# Mutating a minibinder against aspartate kinase

The target is aspartate kinase from Pseudomonadota, possibly just one domain of it.

Target sequence: MAARIRLKQLPGLYAISRLEAGEGIPDWADGPGFVSISRTEDELSIACLQERVPATVRQDSDWVAFKFEGPFAFGETGIVLSVVRPLSENGLGIFVVSTFDGDHLLVKASDGPAAIRLLGEAGHTLL

Starting minibinder: RRPLAMDEVEDVKSLDEAARKVAKKYGLEVEKVSEEEDEVTFASDDYVLTVNKLPKMYVVWVFRQ

Predicted starting complex, target first:
């Protein structure tokens, strides 16, 4: 049985920025809203409200964020899959971040109306 | 493309009312082009306005085209 998730659209638009792996975390990264900062050997990737990101930064902009309303246990399976499957099967690009307490889904803002419809059709609840 | 607005509307009784309230707010001259149970779209040559119905509100999206 597929999980049914409660989701809340966060206000504002988000950007996903790409910096070099060795760069320090810029001052604009941390701030209000959802923030994700991931460093790998290859890159420093930052998701945050796009209004804070300088225009000169390499970024993919105009994303909307949906928060998965928990709580969720570690090891609970199928939560992310149940949300992303209906979107991916319909060709929508996604960006997902998992944290200790839950998850966030980002979709391109131009896909926002379709994402809400598809998530509702899949049995999820948009708050 | 970047939306001009993503408004939450709570004090209306229908998809159409939510759409018209937001169209008025932004001074848009649009007309309905499609309707489904929980979604309506209005458009003009320059704008698309889409409404999603949620359990407690409507979300209205405005895009330039």

All structures and binding changes here are computed, with each outcome reflecting how a model rates the predicted interface rather than any measurement.

1. The first trial is R1Q/M6F. The binder's Arg1 grazes target Asp62, Ala109 and Ser110, while Met6, on the first strand, rests against target Leu13 and Val64. Computed binding goes down sharply, and the pair is dropped. Gln1 loses the faint Asp62 contact, and Phe6 keeps Val64 but trades Leu13 for Gln9. A rigid ring may fit here less well than flexible methionine, though either mutation could be responsible.

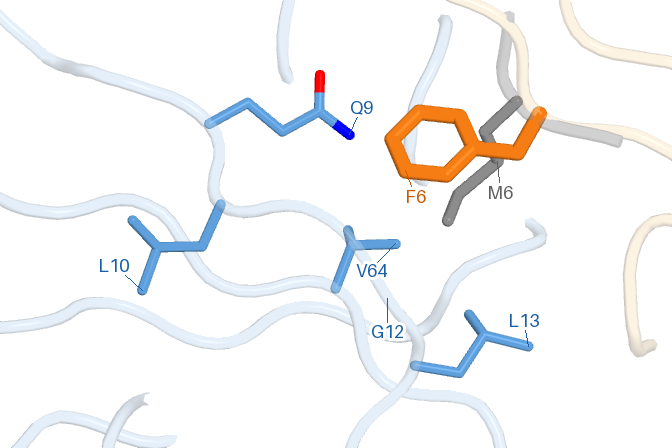
M6F near target Gln9, Leu13 and Val64, with the old side chain in gray, the new one in orange and target residues in blue. Here and below, any dashes link polar atoms that lie close in one sampled model; only those that persist from model to model count as bonds in the text.

2. E39K changes a glutamate on the binder's third strand that forms a salt bridge with target Arg117. The variant is a far poorer predicted binder and is discarded. The model cannot place it reliably on the target, probably because an attractive charge pair has become two positive charges facing each other.

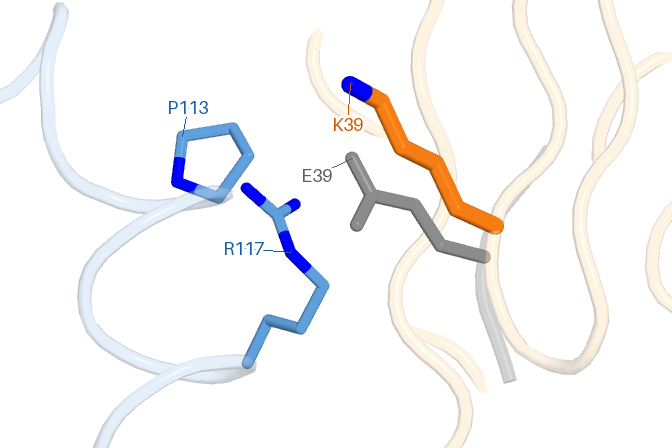
E39K beside target Pro113 and Arg117.

3. Next is E39D/F63Y, which alters the same partner of Arg117 along with Phe63, a fifth-strand residue lying against target Ala109, Ser110 and Pro113. The pair underperforms badly in silico and is rejected. With no trustworthy pose to inspect, the causes are guesses: aspartate keeps the charge but may fall short of Arg117, and tyrosine's hydroxyl may lack room or a partner.

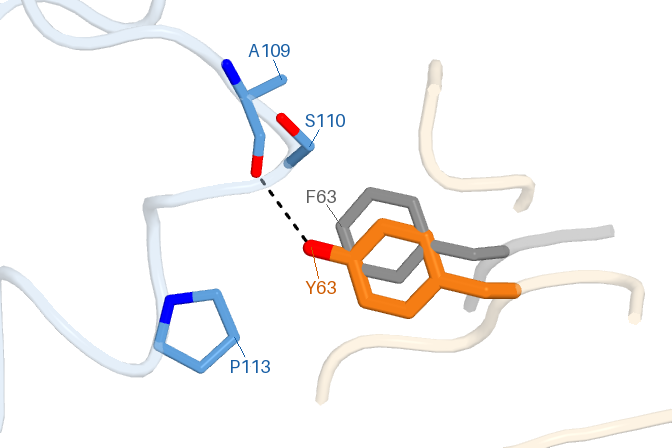
F63Y beside target Ala109, Ser110 and Pro113.

4. N52M replaces a fourth-strand asparagine that hydrogen bonds to the backbone of target Pro113 and sits against Pro113 and Ile116. The modelled interaction gets much weaker, so Asn52 stays. No dependable pose emerges. Methionine might seem to suit such nonpolar neighbors, but this spot against the target helix may need a compact, neutral, polar side chain.

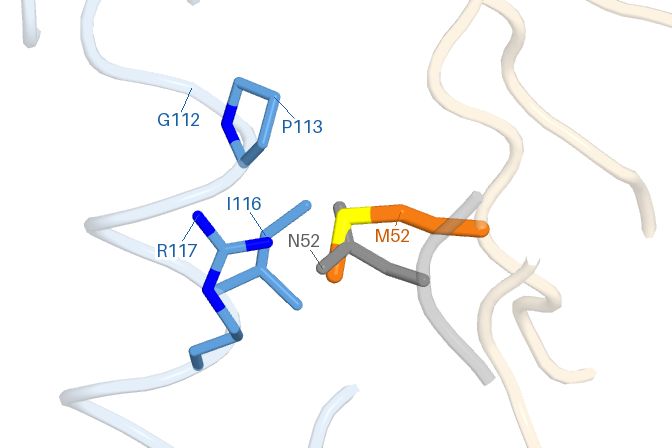
N52M near target Gly112, Pro113, Ile116 and Arg117.

5. N52F/F63E changes both Asn52, next to target Pro113 and Ile116, and Phe63, which covers target residues Ala109, Ser110 and Pro113. The combination is computed to be highly unfavorable and is abandoned. Its placement is uncertain, but plausibly the ring crowds position 52, the glutamate puts a charge on a largely nonpolar patch, or both.

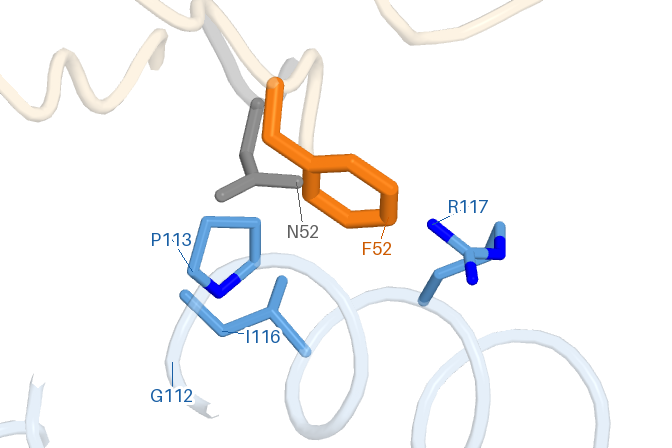
N52F near target Gly112, Pro113, Ile116 and Arg117.

6. N52Y/W61Y pairs another substitution of Asn52, the neighbor of Pro113 and Ile116, with one on the fifth strand. There Trp61 spans target Gln9, Val64, Gly112, Pro113 and Ile116. Computed binding falls steeply, and the starting design remains the best design so far. The model again finds no convincing arrangement. Tyrosine could be too bulky at 52 and too small to cover tryptophan's footprint at 61.

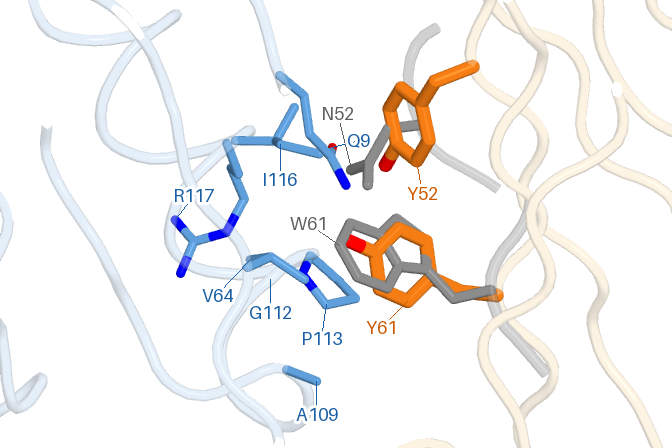
W61Y and N52Y among target Gln9, Val64, Ala109, Gly112, Pro113, Ile116 and Arg117.

7. T50I changes a fourth-strand threonine that leans on target Pro113. The result is a better predicted binder and becomes the best design so far. Ile50 touches the same proline, so the gain likely comes from the quality of that contact. Isoleucine keeps the beta branching that suits a strand while offering a fully hydrocarbon surface to the proline ring.

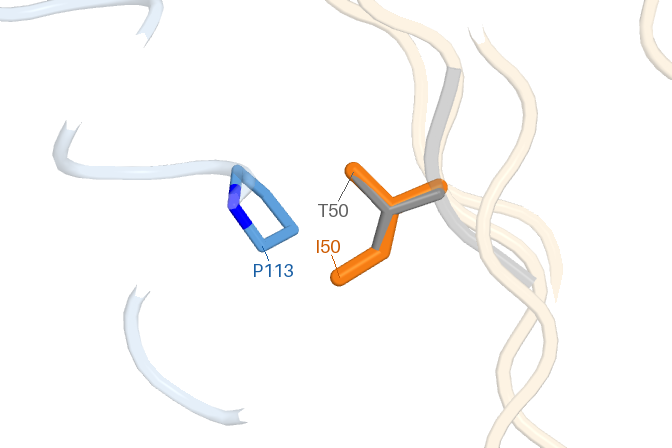
T50I against target Pro113.

8. In P3S/P55V, the binder's Pro3 starts out against target Leu13 and Ala109, and the loop residue Pro55 only brushes target Thr125 and Leu126. Computed binding is about the same, so neither mutation is kept. Val55 has the backbone NH that proline lacks, and it makes a main-chain hydrogen bond with Leu126 while contacting Leu127. Ser3, however, hardly reaches the target, and binder Asn52 loses its hold on Pro113. Gains and losses may cancel.

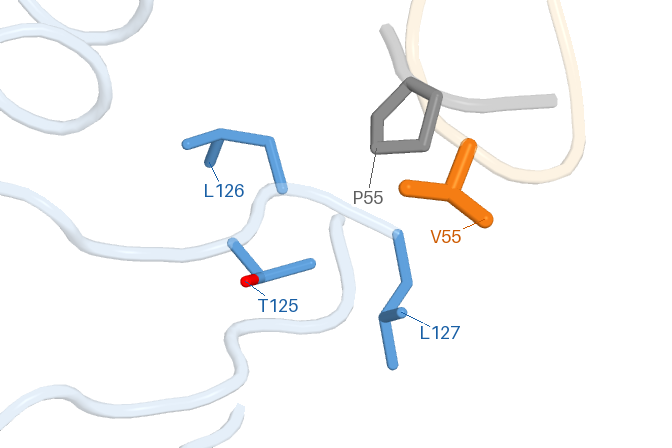
P55V beside target Thr125, Leu126 and Leu127.

9. R1Y/R2Q alters the binder's N terminus, where Arg1 skims target Ala109 and Ser110, and Arg2 contacts Leu13 and forms a salt bridge with Asp62. The modelled interaction is essentially unchanged, and the pair is set aside. Neither new residue engages the target consistently, although binder Pro3 picks up Asp62 and Met6 picks up Gly12. The salt bridge looks dispensable, perhaps because a charge pair at a mobile chain end adds little.

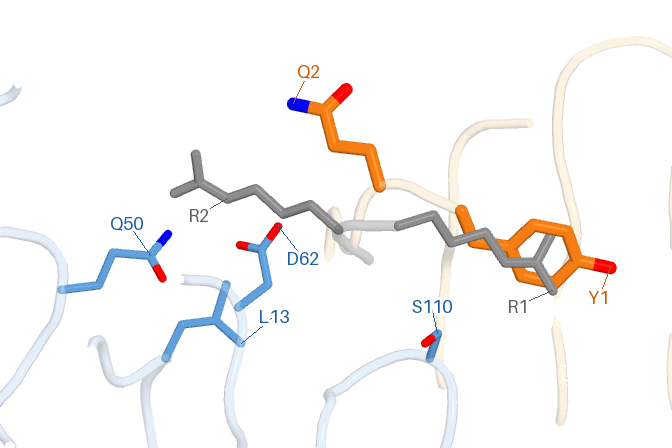
R2Q and R1Y with target Leu13, Gln50, Asp62 and Ser110.

10. M6Q/N52D revisits Met6, which lies on target Leu13 and Val64, and Asn52, which hydrogen bonds to the Pro113 backbone. This variant underperforms by a wide margin in silico and is dropped. No reliable pose is available. Glutamine may be too polar for methionine's patch, while aspartate matches asparagine's size but adds a charge and cannot donate a side-chain hydrogen bond. The two effects cannot be separated.

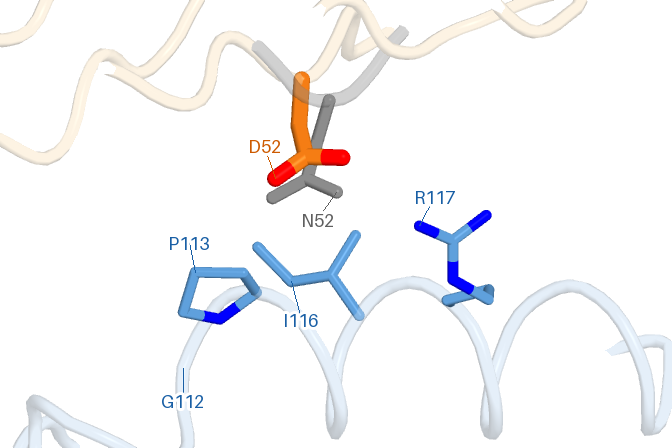
N52D near target Gly112, Pro113, Ile116 and Arg117.

11. Q65R changes the binder's last residue, which has no lasting contact with the target. Computed binding holds level, and Gln65 is retained. Arginine finds no partner either, so the added charge presumably has nothing to act on.

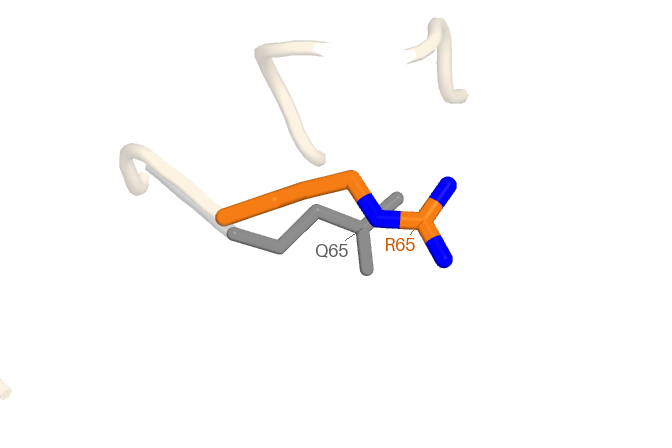
Q65R, with no target residue close enough to draw.

12. E8F/P55E replaces the binder's Glu8, a first-strand residue that just grazes target Lys8, and Pro55, which lightly touches target Thr125 and Leu126. The pair outperforms the best design so far in silico and takes its place. Phe8 settles against target Gln9. Glu55 forms a salt bridge with target Arg6, contacts Thr125 and Leu127, and makes a backbone hydrogen bond with Leu126. Binder Leu54 also gains Ile116 and Leu127, while Met6 shifts from Leu13 to Gly12. Valine made the same backbone bond without a net gain in trial 8, so the ring, the charge or keeping Pro3 could make the difference.

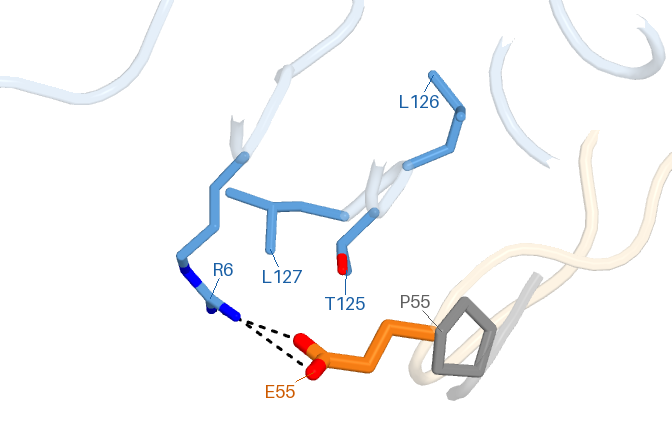
P55E with target Arg6, Thr125, Leu126 and Leu127.

13. W61L changes only the tryptophan that stretches from target Gln9 and Val64 to Gly112, Pro113 and Ile116. The modelled interaction becomes far weaker, so Trp61 stays. The binder adopts a different pose, in which Leu61 has no stable target contact. Hydrophobicity alone seems insufficient, and the broad indole ring is probably what ties the target's strands and helix into one binding surface.

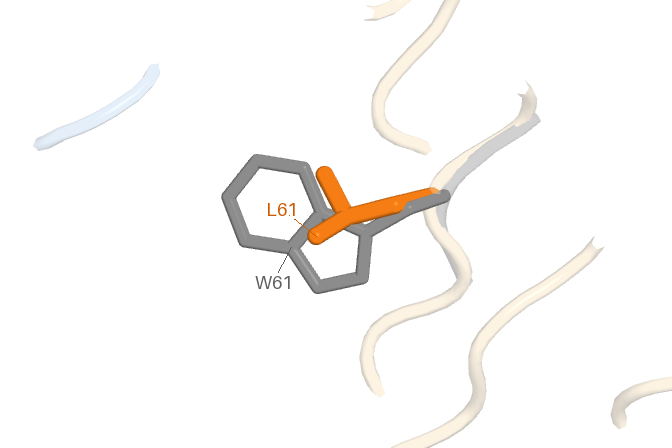
W61L with the old binder laid onto the new pose and no target residue close enough to draw.

14. K21F swaps a lysine on the binder's helix that makes no regular contact with the target. It is neither a better nor a poorer predicted binder and is not carried forward. Phe21 also stays clear of the target, and a nonpolar ring presumably helps only where it has a surface to cover.

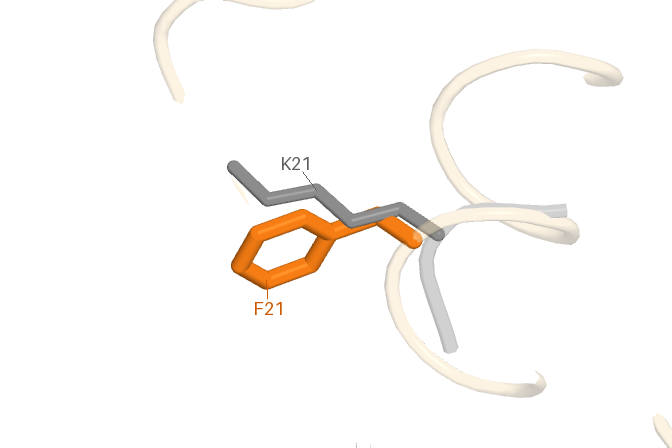
K21F, with no target residue near enough to show.

15. P3L changes a first-strand proline whose only firm contact is now target Ala109. Computed binding hardly moves, and Pro3 is kept. Leu3 reaches Leu13 as well as Ala109, but binder Arg2 loses its contact and salt bridge with Asp62. The extra packing may be too modest to matter, or may be offset by that rearrangement.

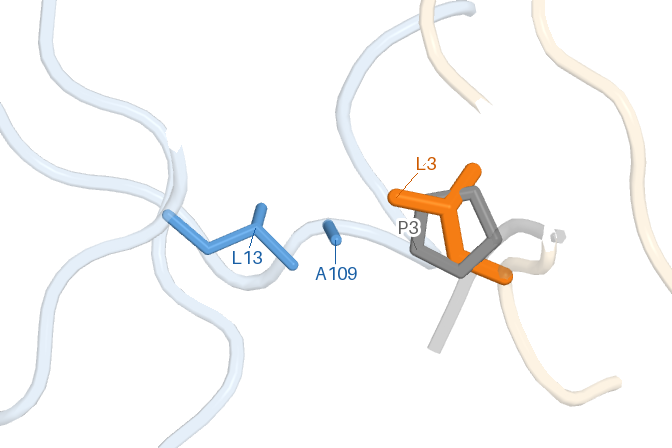
P3L beside target Leu13 and Ala109.

16. E39N/F63I alters Glu39, the salt-bridge partner of target Arg117, and Phe63, which lies over target Ala109, Ser110 and Pro113. The pair is computed to be unfavorable and is rejected. Asn39 only skims Arg117, and Ile63 no longer holds onto the target, although binder Met6 regains Leu13. The missing charge, the missing ring or both are the likely cause.

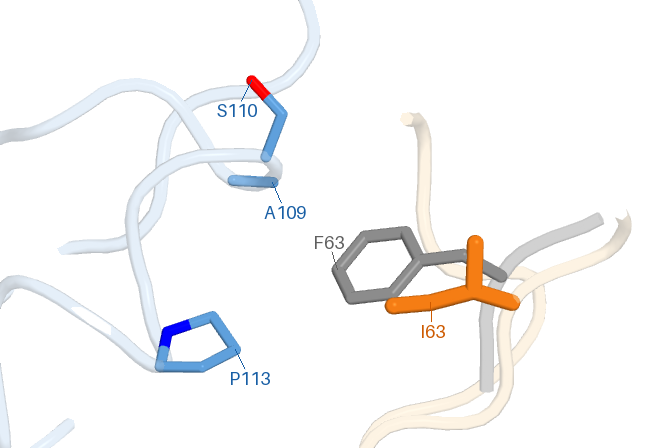
F63I near target Ala109, Ser110 and Pro113.

17. P3I/K56E changes Pro3, which rests on target Ala109, and Lys56, a loop residue with no persistent target contact. Computed binding goes up, and both mutations are kept. Ile3 covers Leu13, Asp62 and Ala109, while Glu56 remains out of contact. Elsewhere, binder Met6 gains target Pro11, Phe8 gains Leu10, and Trp61 gains Ala109. The gain survives the loss of Asn52's hydrogen bond and Glu55's salt bridge, so neither appears essential. Beta-branched isoleucine may seat the first strand better than leucine did, but a longer-range charge effect from Glu56 cannot be excluded.

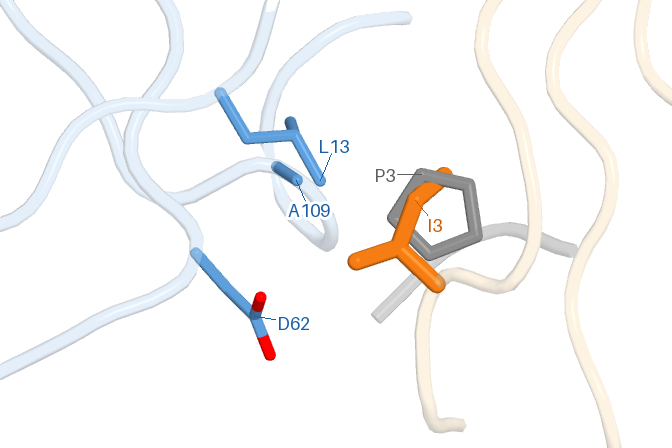
P3I against target Leu13, Asp62 and Ala109.

The overall best design carries P3I/E8F/T50I/P55E/K56E. It is a far better predicted binder than the start, and its interface is modelled with confidence.

Final sequence: RRILAMDFVEDVKSLDEAARKVAKKYGLEVEKVSEEEDEVTFASDDYVLIVNKLEEMYVVWVFRQ

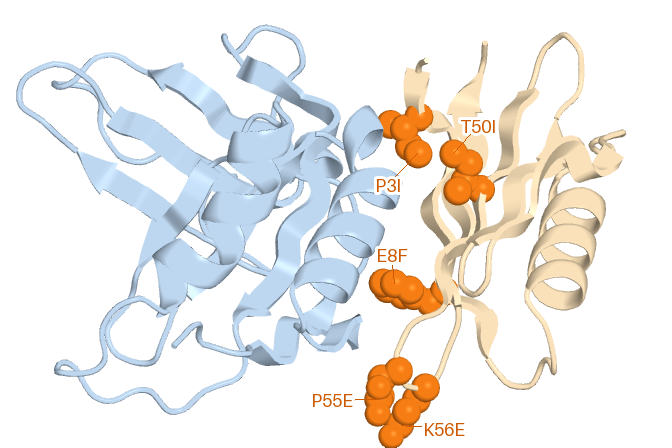
The final complex, with the target in pale blue, the binder in pale orange and side chains that differ from the start as orange spheres.

For this target, the predictions favor close coverage of the helix from Ala109 to Arg117. That means a broad tryptophan at binder position 61, isoleucine at 50 against Pro113, compact neutral asparagine at 52, and glutamate at 39 facing Arg117. Phenylalanine also appears preferred at 63, though it was only replaced alongside other mutations.

Around that core, the favored design lays nonpolar Ile3, Met6 and Phe8 along target residues Gln9 to Leu13, with Ile3 and Met6 also reaching Asp62 and Val64 respectively. On the other side, Leu54 covers target Ile116, Leu126 and Leu127, and a non-proline residue at 55 allows a backbone hydrogen bond with Leu126. The mutations at these edges were adopted in pairs, so their individual value is uncertain.

The predictions argue against a positive charge at binder position 39, a smaller side chain at 61, and a longer, bulkier or charged one at 52. The changes tried at positions 21 and 65, and the paired replacement of the N-terminal arginines, make little computed difference.